# Mutating a minibinder against a restriction-modification specificity protein

The target is a type I restriction modification DNA specificity domain-containing protein from Bacteroidales, or possibly one domain of it.

Target sequence: MLRLKDICQLIDGEKRNGKGICLDAKYLRGKSSATIVEKGKFVYAGDNIILVDGENSGEVFTVPQDGYMGSTFKQLWLSSAIWKPYILAFILFYKEDLRNSKRGAAIPHLNKELFYNLPIGIPPYQEQQRIAERINELSQLLK

Starting minibinder, 81 residues: QSKYERAQLFVFLLGTMIAKMNELKASKKKARKVFNALRKDASSKLLKQLVDEFSKEFLKNGRVKIDKKFFKKARDVVDSQ

Structure prediction before any mutation:
């Protein structure tokens, strides 16, 4: 049985200098205007980033445009053997369990040890596509 | 694929849709549509019963808590396949 660490990694992103848009959580949720920063950890449109600190730890965003990811993020590298919508659904399914938020604890954060050690079934690629397609179909009922 | 593997994939589908509905705070009407469709997808009586149980919980509480009890209950049903 595979573990999540066998097919994905939390990485820091590419250190870069230069002006770029700040991709923080408020901006990515549409709650603020873009701000410009002068350096940071750079990510590209289509990359995935995951919140690792704060109340919403475990939330995944697909980067909408090139820019610097906020300090509460890690970049989520995914093996090319996995269809991205399938793995994103898996992470959503475990999100509440992955937030090591305990009563009386300090600020919640992503439990990286739990994340990497989650057992994951990897069905054939066509099955991954069928399940993800069914998820999309059923999601239309929520619109 | 085996009956067991189909049940695992169904539980994955069911759990993912529950997580989506929790996140969106789906209305009772919309949640019922999703649970009805999932019930039709369920391949066994026990899987249909699992859907019914979570549907009842969602309609009562506005969400289903996806915690260790959730996973144990779902695993027990899958393992009985």
């Amino acid at each position: 049985m595979l573990r999540l660490k066998d097919i994905c990694q939390l990485i820091d992103g590419e250190k870069r200098n230069g002006k770029g848009i700040c991709l923080d959580a408020k901006y990515l949720r549409g709650k603020s205007s873009a701000t410009i920063v002068e350096k940071g950890k750079f990510v590209y449109a289509g990359d995935n980033i995951i919140l690792v600190d704060g109340e919403n730890s475990g939330e995944v965003f697909t980067v909408p445009q090139d820019g610097y990811m906020g300090s509460t993020f890690k970049q989520l590298w995914l093996s090319s053997a996995i269809w991205k919508p399938y793995i994103l659904a898996f992470i959503l399914f475990y999100k509440e369990d992955l937030r090591n938020s305990k009563r009386g604890a300090a600020i919640p954060h992503l439990n990286k040890e739990l994340f990497y050690n989650l057992p994951i079934g990897i069905p054939p690629y066509q099955e991954q596509q069928r399940i993800a397609e069914r998820i999309n179909e059923l999601s239309q009922l929520l619109k | 694929q085996s009956k067991y593997e189909r049940a695992q994939l169904f539980v994955f589908l069911l759990g993912t849709m529950i997580a989506k509905m929790n996140e969106l705070k789906a209305s009772k009407k919309k949640a019922r549509k999703v649970f009805n469709a999932l019930r039709k997808d369920a391949s066994s009586k026990l899987l249909k019963q699992l859907v019914d149980e979570f549907s009842k919980e969602f309609l009562k509480n506005g969400r289903v808590k996806i915690d260790k009890k959730f996973f144990k209950k779902a695993r027990d049903v899958v393992d009985s396949q």

The site is mostly helical. One part presents target Tyr86, Ala89, Phe90, Leu92, Phe93 and Tyr94, followed by the charged Lys95, Glu96 and Asp97. Another runs from Ile131 through Arg134, Ile135 and Leu138 to Leu141 and Leu142, near the target's C-terminus. Binder helix 1 spans both parts, helix 2 meets the C-terminal stretch, and helix 4 and a loop sit by target Phe93, Tyr94 and Glu96.

All structures and binding changes here are computed, and none is confirmed by measurement. Each candidate is made from, and compared with, the template, meaning the best design so far.

## 1. Thr16Val

Binder Thr16, in helix 1, rests against target Ala89 and Ile135. Relative to the template, Thr16Val makes the predicted interaction neither stronger nor weaker, so it is not kept.

Valine retains both contacts and also reaches target Phe93. It has nearly the shape of threonine, with a methyl replacing the hydroxyl, which suggests that the hydroxyl is dispensable.

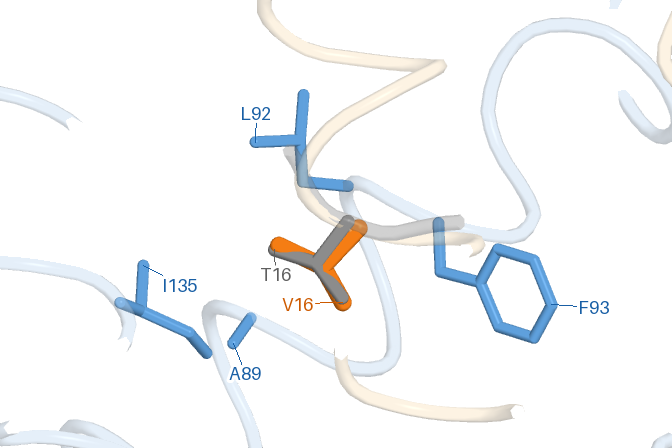
Thr16Val, with the old side chain in gray, the new one in orange, and target Ala89, Leu92, Phe93 and Ile135 in blue. Throughout, dashed lines are the polar contacts of just the one model drawn; the text counts only contacts that most of the models share.

## 2. Leu13Asp + Glu23Trp

In binder helix 1, Leu13 lies against target Arg134 and Ile135, while Glu23 forms a salt bridge with target Lys95 near the like-charged Glu59. Per the model, the pair probably lowers affinity sharply, and the template stands.

The candidate cannot be placed reliably on the target, so its contacts are unknown. A charge in a nonpolar patch could be responsible, as could a bulky ring replacing a salt bridge.

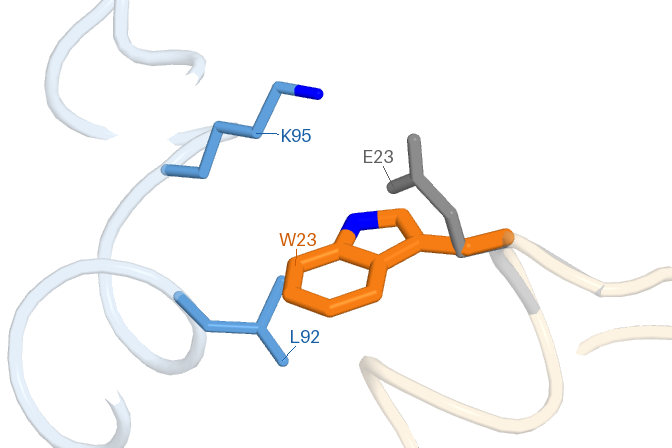
Glu23Trp overlaid on the template's pose, with target Leu92 and Lys95.

## 3. Val34Phe

Binder Val34, in helix 2, nestles against target Leu141 and Leu142. Introduced into this binder, Val34Phe is a large setback for predicted binding and is dropped.

No dependable bound arrangement emerges. Phenylalanine is hydrophobic, like the neighbouring leucines, so the likely problem is a ring too large for the space.

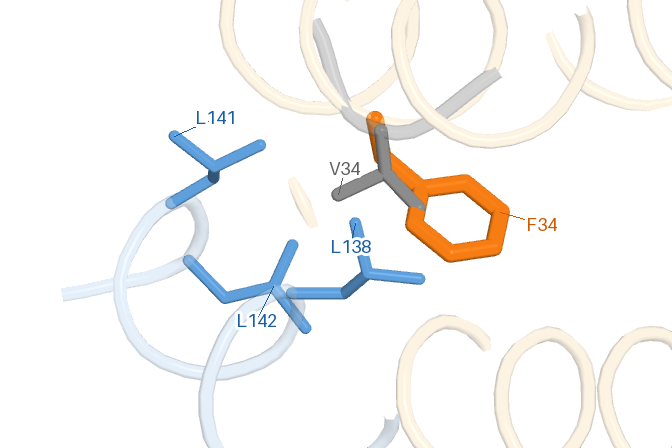
Val34Phe overlaid on the template's pose, with target Leu138, Leu141 and Leu142.

## 4. Thr16Leu

This mutation lengthens binder Thr16, which touches target Ala89 and Ile135. For modelled binding, Thr16Leu is harmful, so threonine stays.

Leucine contacts target Phe93 and Ile135 but leaves Ala89, and binder Phe12 and Phe70 both lose their packing against Phe93. Since valine is tolerated, the extra length probably disturbs this aromatic cluster.

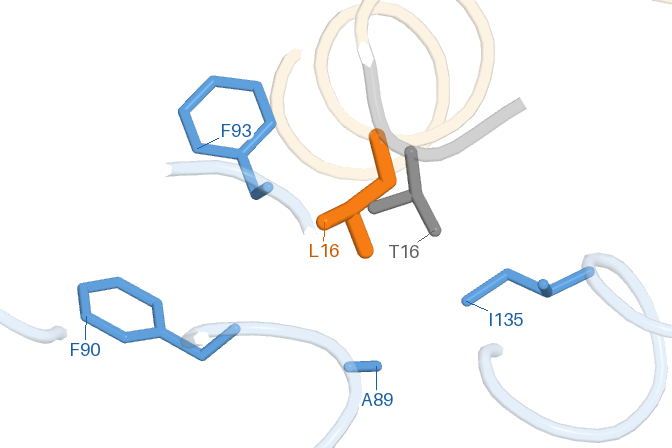
Thr16Leu with target Ala89, Phe90, Phe93 and Ile135.

## 5. Leu13Asp

Binder Leu13, against target Arg134 and Ile135, now changes alone. Relative to the template, Leu13Asp makes the computed interaction weaker and is discarded.

Aspartate only grazes target Ile131, Arg134 and Ile135, and binder Lys30 loses its hydrogen bond to the backbone of target Lys143. No salt bridge with Arg134 appears, so nonpolar packing seems to be lost without compensation. Candidate 2 fares worse still, suggesting that Glu23Trp adds harm in that pairing.

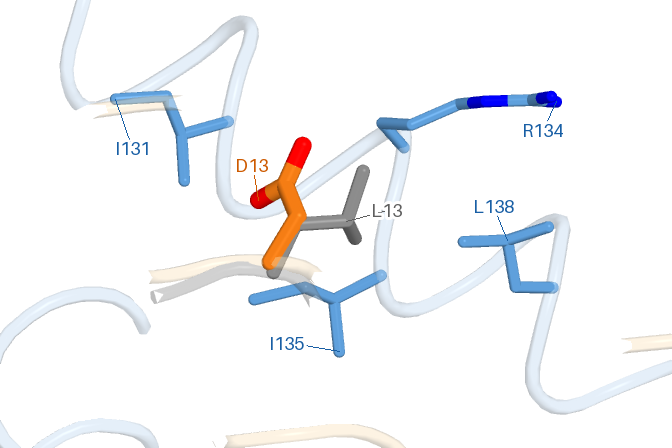
Leu13Asp with target Ile131, Arg134, Ile135 and Leu138.

## 6. Lys33Leu

Binder Lys33, in helix 2, leans on target Leu141. Per the model, Lys33Leu probably does not alter affinity, and the template is unchanged.

The new leucine merely brushes Leu141. Lysine's own hydrocarbon stem can pack against a nonpolar neighbour, so a leucine making such light contact may offer nothing extra.

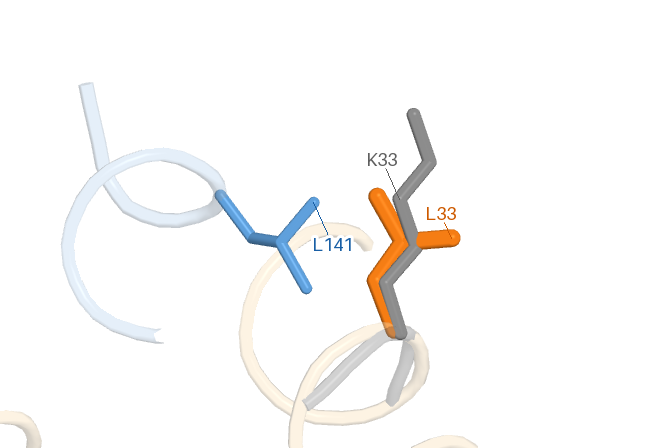
Lys33Leu beside target Leu141.

## 7. Glu23Gln

Binder Glu23 pairs with target Lys95 but also sits close to target Glu59. Introduced into this binder, Glu23Gln is a neutral change for predicted binding and is not retained.

Glutamine makes only faint contact with target Glu59, Leu92 and Lys95, while binder Lys20 gains contact with target Leu142. Removing the charge removes both an attraction and a repulsion, which may roughly cancel.

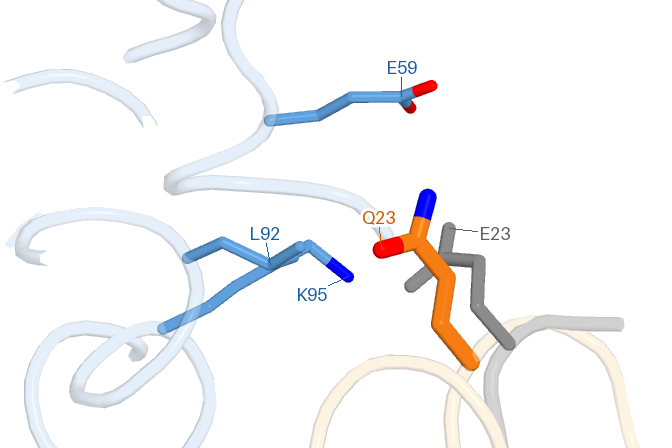
Glu23Gln with target Glu59, Leu92 and Lys95.

## 8. Val34Ser

Binder Val34, against target Leu141 and Leu142, becomes small and polar. For computed binding, Val34Ser is harmful, so valine remains.

Serine scarcely reaches target Leu138, Leu141 and Leu142. Binder Lys30 gains packing against target Lys143 but loses its hydrogen bond to the Leu142 backbone. Together with Val34Phe, this suggests that position 34 needs a nonpolar side chain of moderate size.

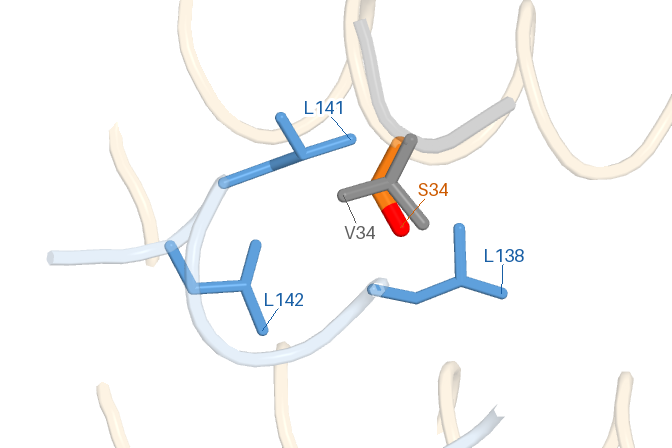
Val34Ser with target Leu138, Leu141 and Leu142.

## 9. Lys25Gly

Binder Lys25 sits in a loop and has no lasting contact with the target. Relative to the template, Lys25Gly leaves the predicted interaction about as strong, and it is not adopted.

Glycine makes no stable contact either, and any added loop flexibility appears to matter little.

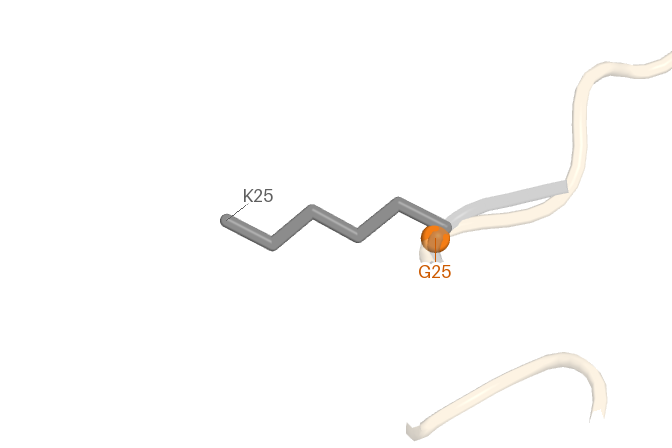
Lys25Gly, with no target residue near enough to draw.

## 10. Lys30Tyr

Binder Lys30, in helix 2, lies against target Leu142 and hydrogen bonds to the backbone of Leu142 and Lys143. Per the model, Lys30Tyr probably leaves affinity unchanged, so the template keeps lysine.

Tyrosine loses those bonds and only skims target Leu141, Leu142 and Lys143. Helix 1 contacts also shift: binder Leu9, Phe12 and Leu13 gain target Tyr86, Trp83 and Ile131, respectively, while Phe12 loses target Phe90 and Phe93, and Thr16 loses target Ala89. These gains and losses may balance.

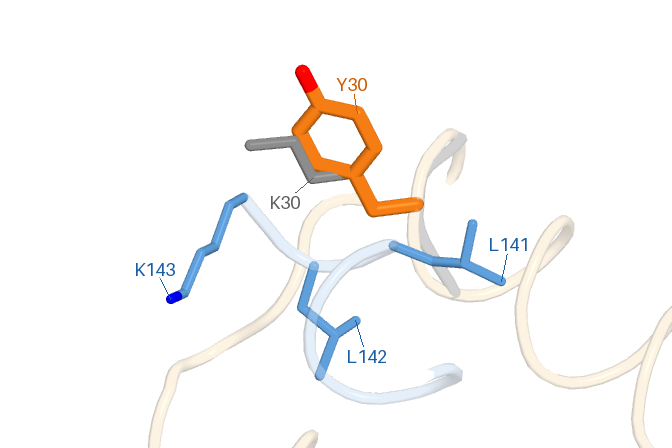
Lys30Tyr, with the old binder overlaid on the new pose, beside target Leu141, Leu142 and Lys143.

## 11. Lys65Arg

Binder Lys65, in a loop, has marginal contact with target Glu96. Introduced into this binder, Lys65Arg is a neutral change for modelled binding and is left behind.

Arginine keeps the positive charge and engages Glu96 just as lightly, which probably accounts for the result.

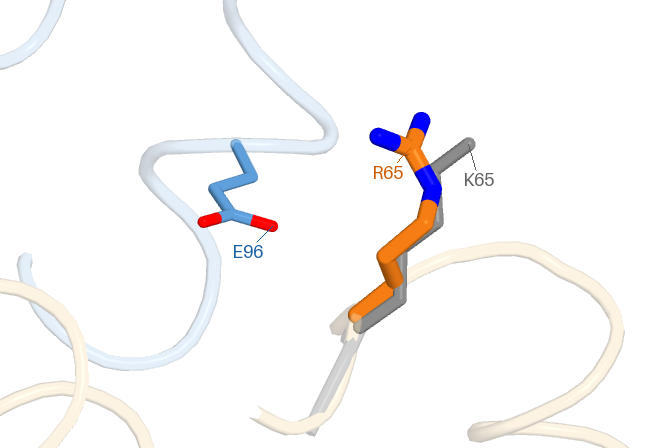
Lys65Arg beside target Glu96.

## 12. Phe12Met + Val34Leu

Binder Phe12, in helix 1, is surrounded by target Tyr86, Ala89, Phe90, Phe93 and Ile131, while Val34 meets target Leu141 and Leu142. For predicted binding, the pair is harmful, and neither mutation is kept.

Met12 retains those neighbours except Ile131, and Leu34 trades Leu141 for target Leu138. Binder Leu9 and Val11 gain target Tyr86 and Phe93, respectively, but Thr16 leaves target Ala89 and Glu23 loses its bridge to target Lys95. The missing aromatic ring, the added bulk at position 34, or both could be at fault.

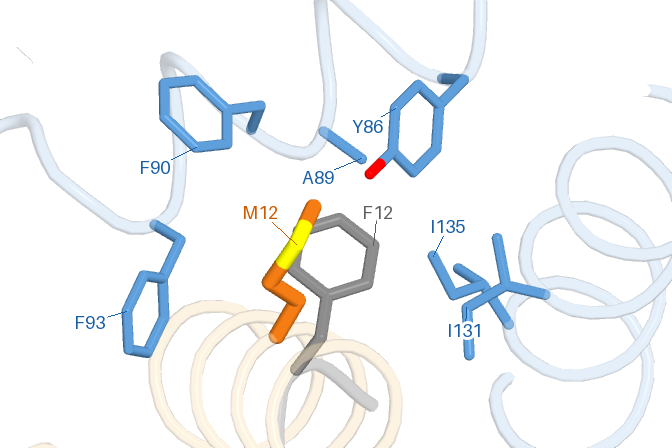
Phe12Met with target Tyr86, Ala89, Phe90, Phe93, Ile131 and Ile135.

## 13. Leu38Phe

Binder Leu38, in helix 2, touches target Leu138. Relative to the template, Leu38Phe makes the modelled interaction weaker, so leucine stays.

Phenylalanine still sits against Leu138, and the contacts do not explain the loss. A rigid, flat ring may simply fit less well.

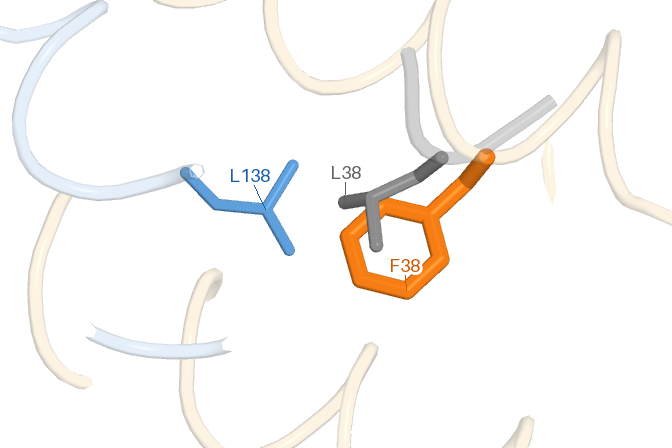
Leu38Phe beside target Leu138.

## 14. Ile66Val + Arg75Lys

Binder Ile66, in a loop, makes a backbone hydrogen bond to target Glu96, while Arg75, in helix 4, has no persistent target contact. Per the model, the pair probably boosts affinity, and this candidate becomes the template.

Val66 packs against target Phe93 in place of that hydrogen bond, Lys75 makes no regular contact, and binder Gln1 gains contact with target Glu127. Closer nonpolar packing around Phe93 is a plausible reason, but neither mutation is tested alone, so neither can take the credit.

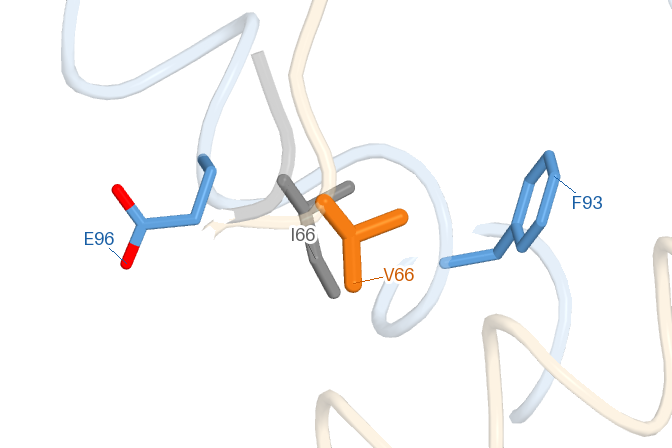
Ile66Val with target Phe93 and Glu96.

## 15. Lys33Leu

In the current template, binder Lys33 only grazes target Leu141. Introduced into this binder, Lys33Leu is an improvement for predicted binding and joins Ile66Val + Arg75Lys in the template.

Leucine now settles against Leu141, a natural hydrophobic pairing. In candidate 6, the same mutation loosens that contact and is neutral. Perhaps the new template seats helix 2 a little differently: a mutation's effect can depend on its background.

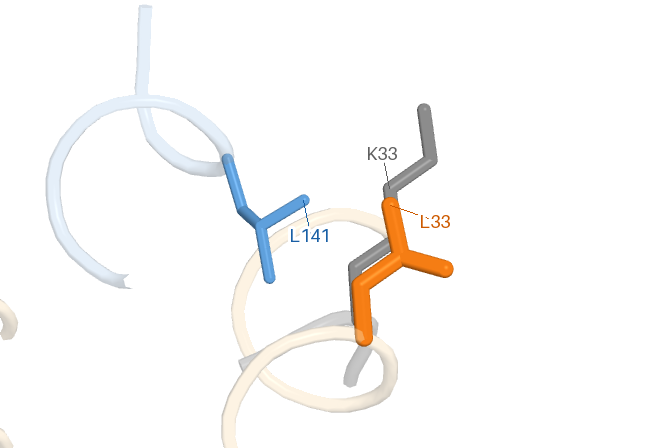
Lys33Leu with target Leu141.

## 16. Phe71Arg

Binder Phe71, in helix 4, lies against target Phe93, Tyr94 and Asp97. For computed binding, Phe71Arg is beneficial and is carried forward.

Arginine keeps the contacts with Phe93 and Tyr94 and forms a salt bridge with Asp97. Binder Arg63 also regains the bridge to target Glu96 seen in the starting design. Arginine probably suits this boundary because it can lie along aromatic rings while offering a positive charge to the carboxylate.

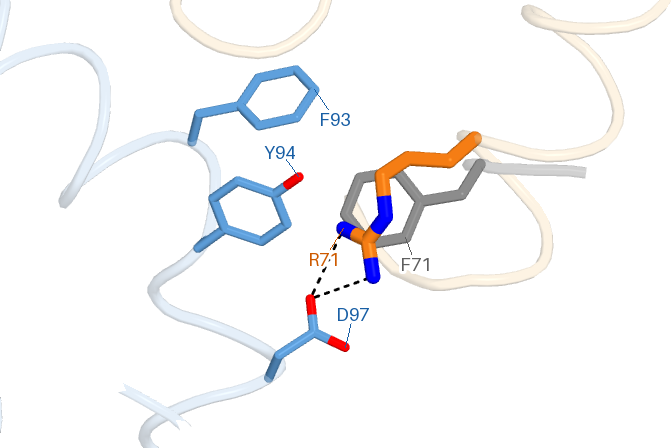
Phe71Arg with target Phe93, Tyr94 and Asp97.

## The final design and what the target wants

The best design is candidate 16, carrying Lys33Leu + Ile66Val + Phe71Arg + Arg75Lys. Its predicted binding is far better than that of the starting design, and its interface is modelled with confidence.

Final sequence: QSKYERAQLFVFLLGTMIAKMNELKASKKKARLVFNALRKDASSKLLKQLVDEFSKEFLKNGRVKVDKKFRKKAKDVVDSQ

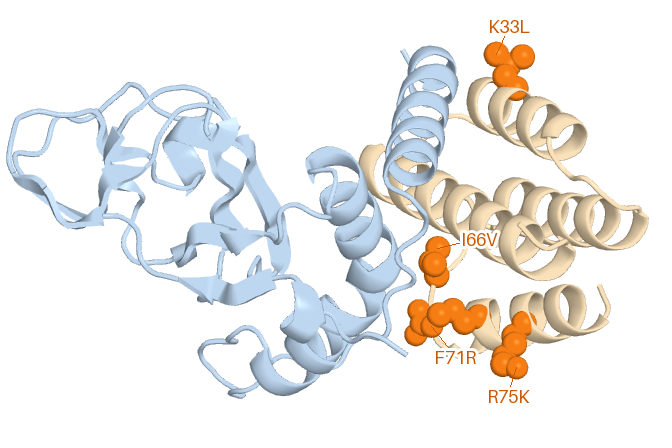
The whole final complex, with the target in pale blue, the binder in pale orange, and side chains that differ from the start as orange spheres.

The predictions favor a closely fitted hydrophobic centre. On binder helix 1, Phe12 sits among target Tyr86, Phe90 and Phe93, nonpolar Leu13 covers target Arg134 and Ile135, and a compact threonine or valine at position 16 fits by target Ala89. On helix 2, the aliphatic Leu33, Val34 and Leu38 cover target Leu138, Leu141 and Leu142, although Leu33 helps only in the background containing Val66 and Lys75.

Around target Phe93, the predictions favor packing from binder Val66 (tested only with Lys75) and Phe70, plus an arginine at position 71 that reaches target Asp97. Binder Glu23, Asp41 and Arg63 form further salt bridges with target Lys95, Arg134 and Glu96, respectively, though the charge at position 23 appears dispensable. The mutations tried at binder positions 25, 30 and 65 make little predicted difference.

The predictions disfavor aspartate at binder position 13, serine at 34, and added bulk such as leucine at 16 or phenylalanine at 34 or 38. Against this surface, a side chain appears to need a matching size as well as matching chemistry.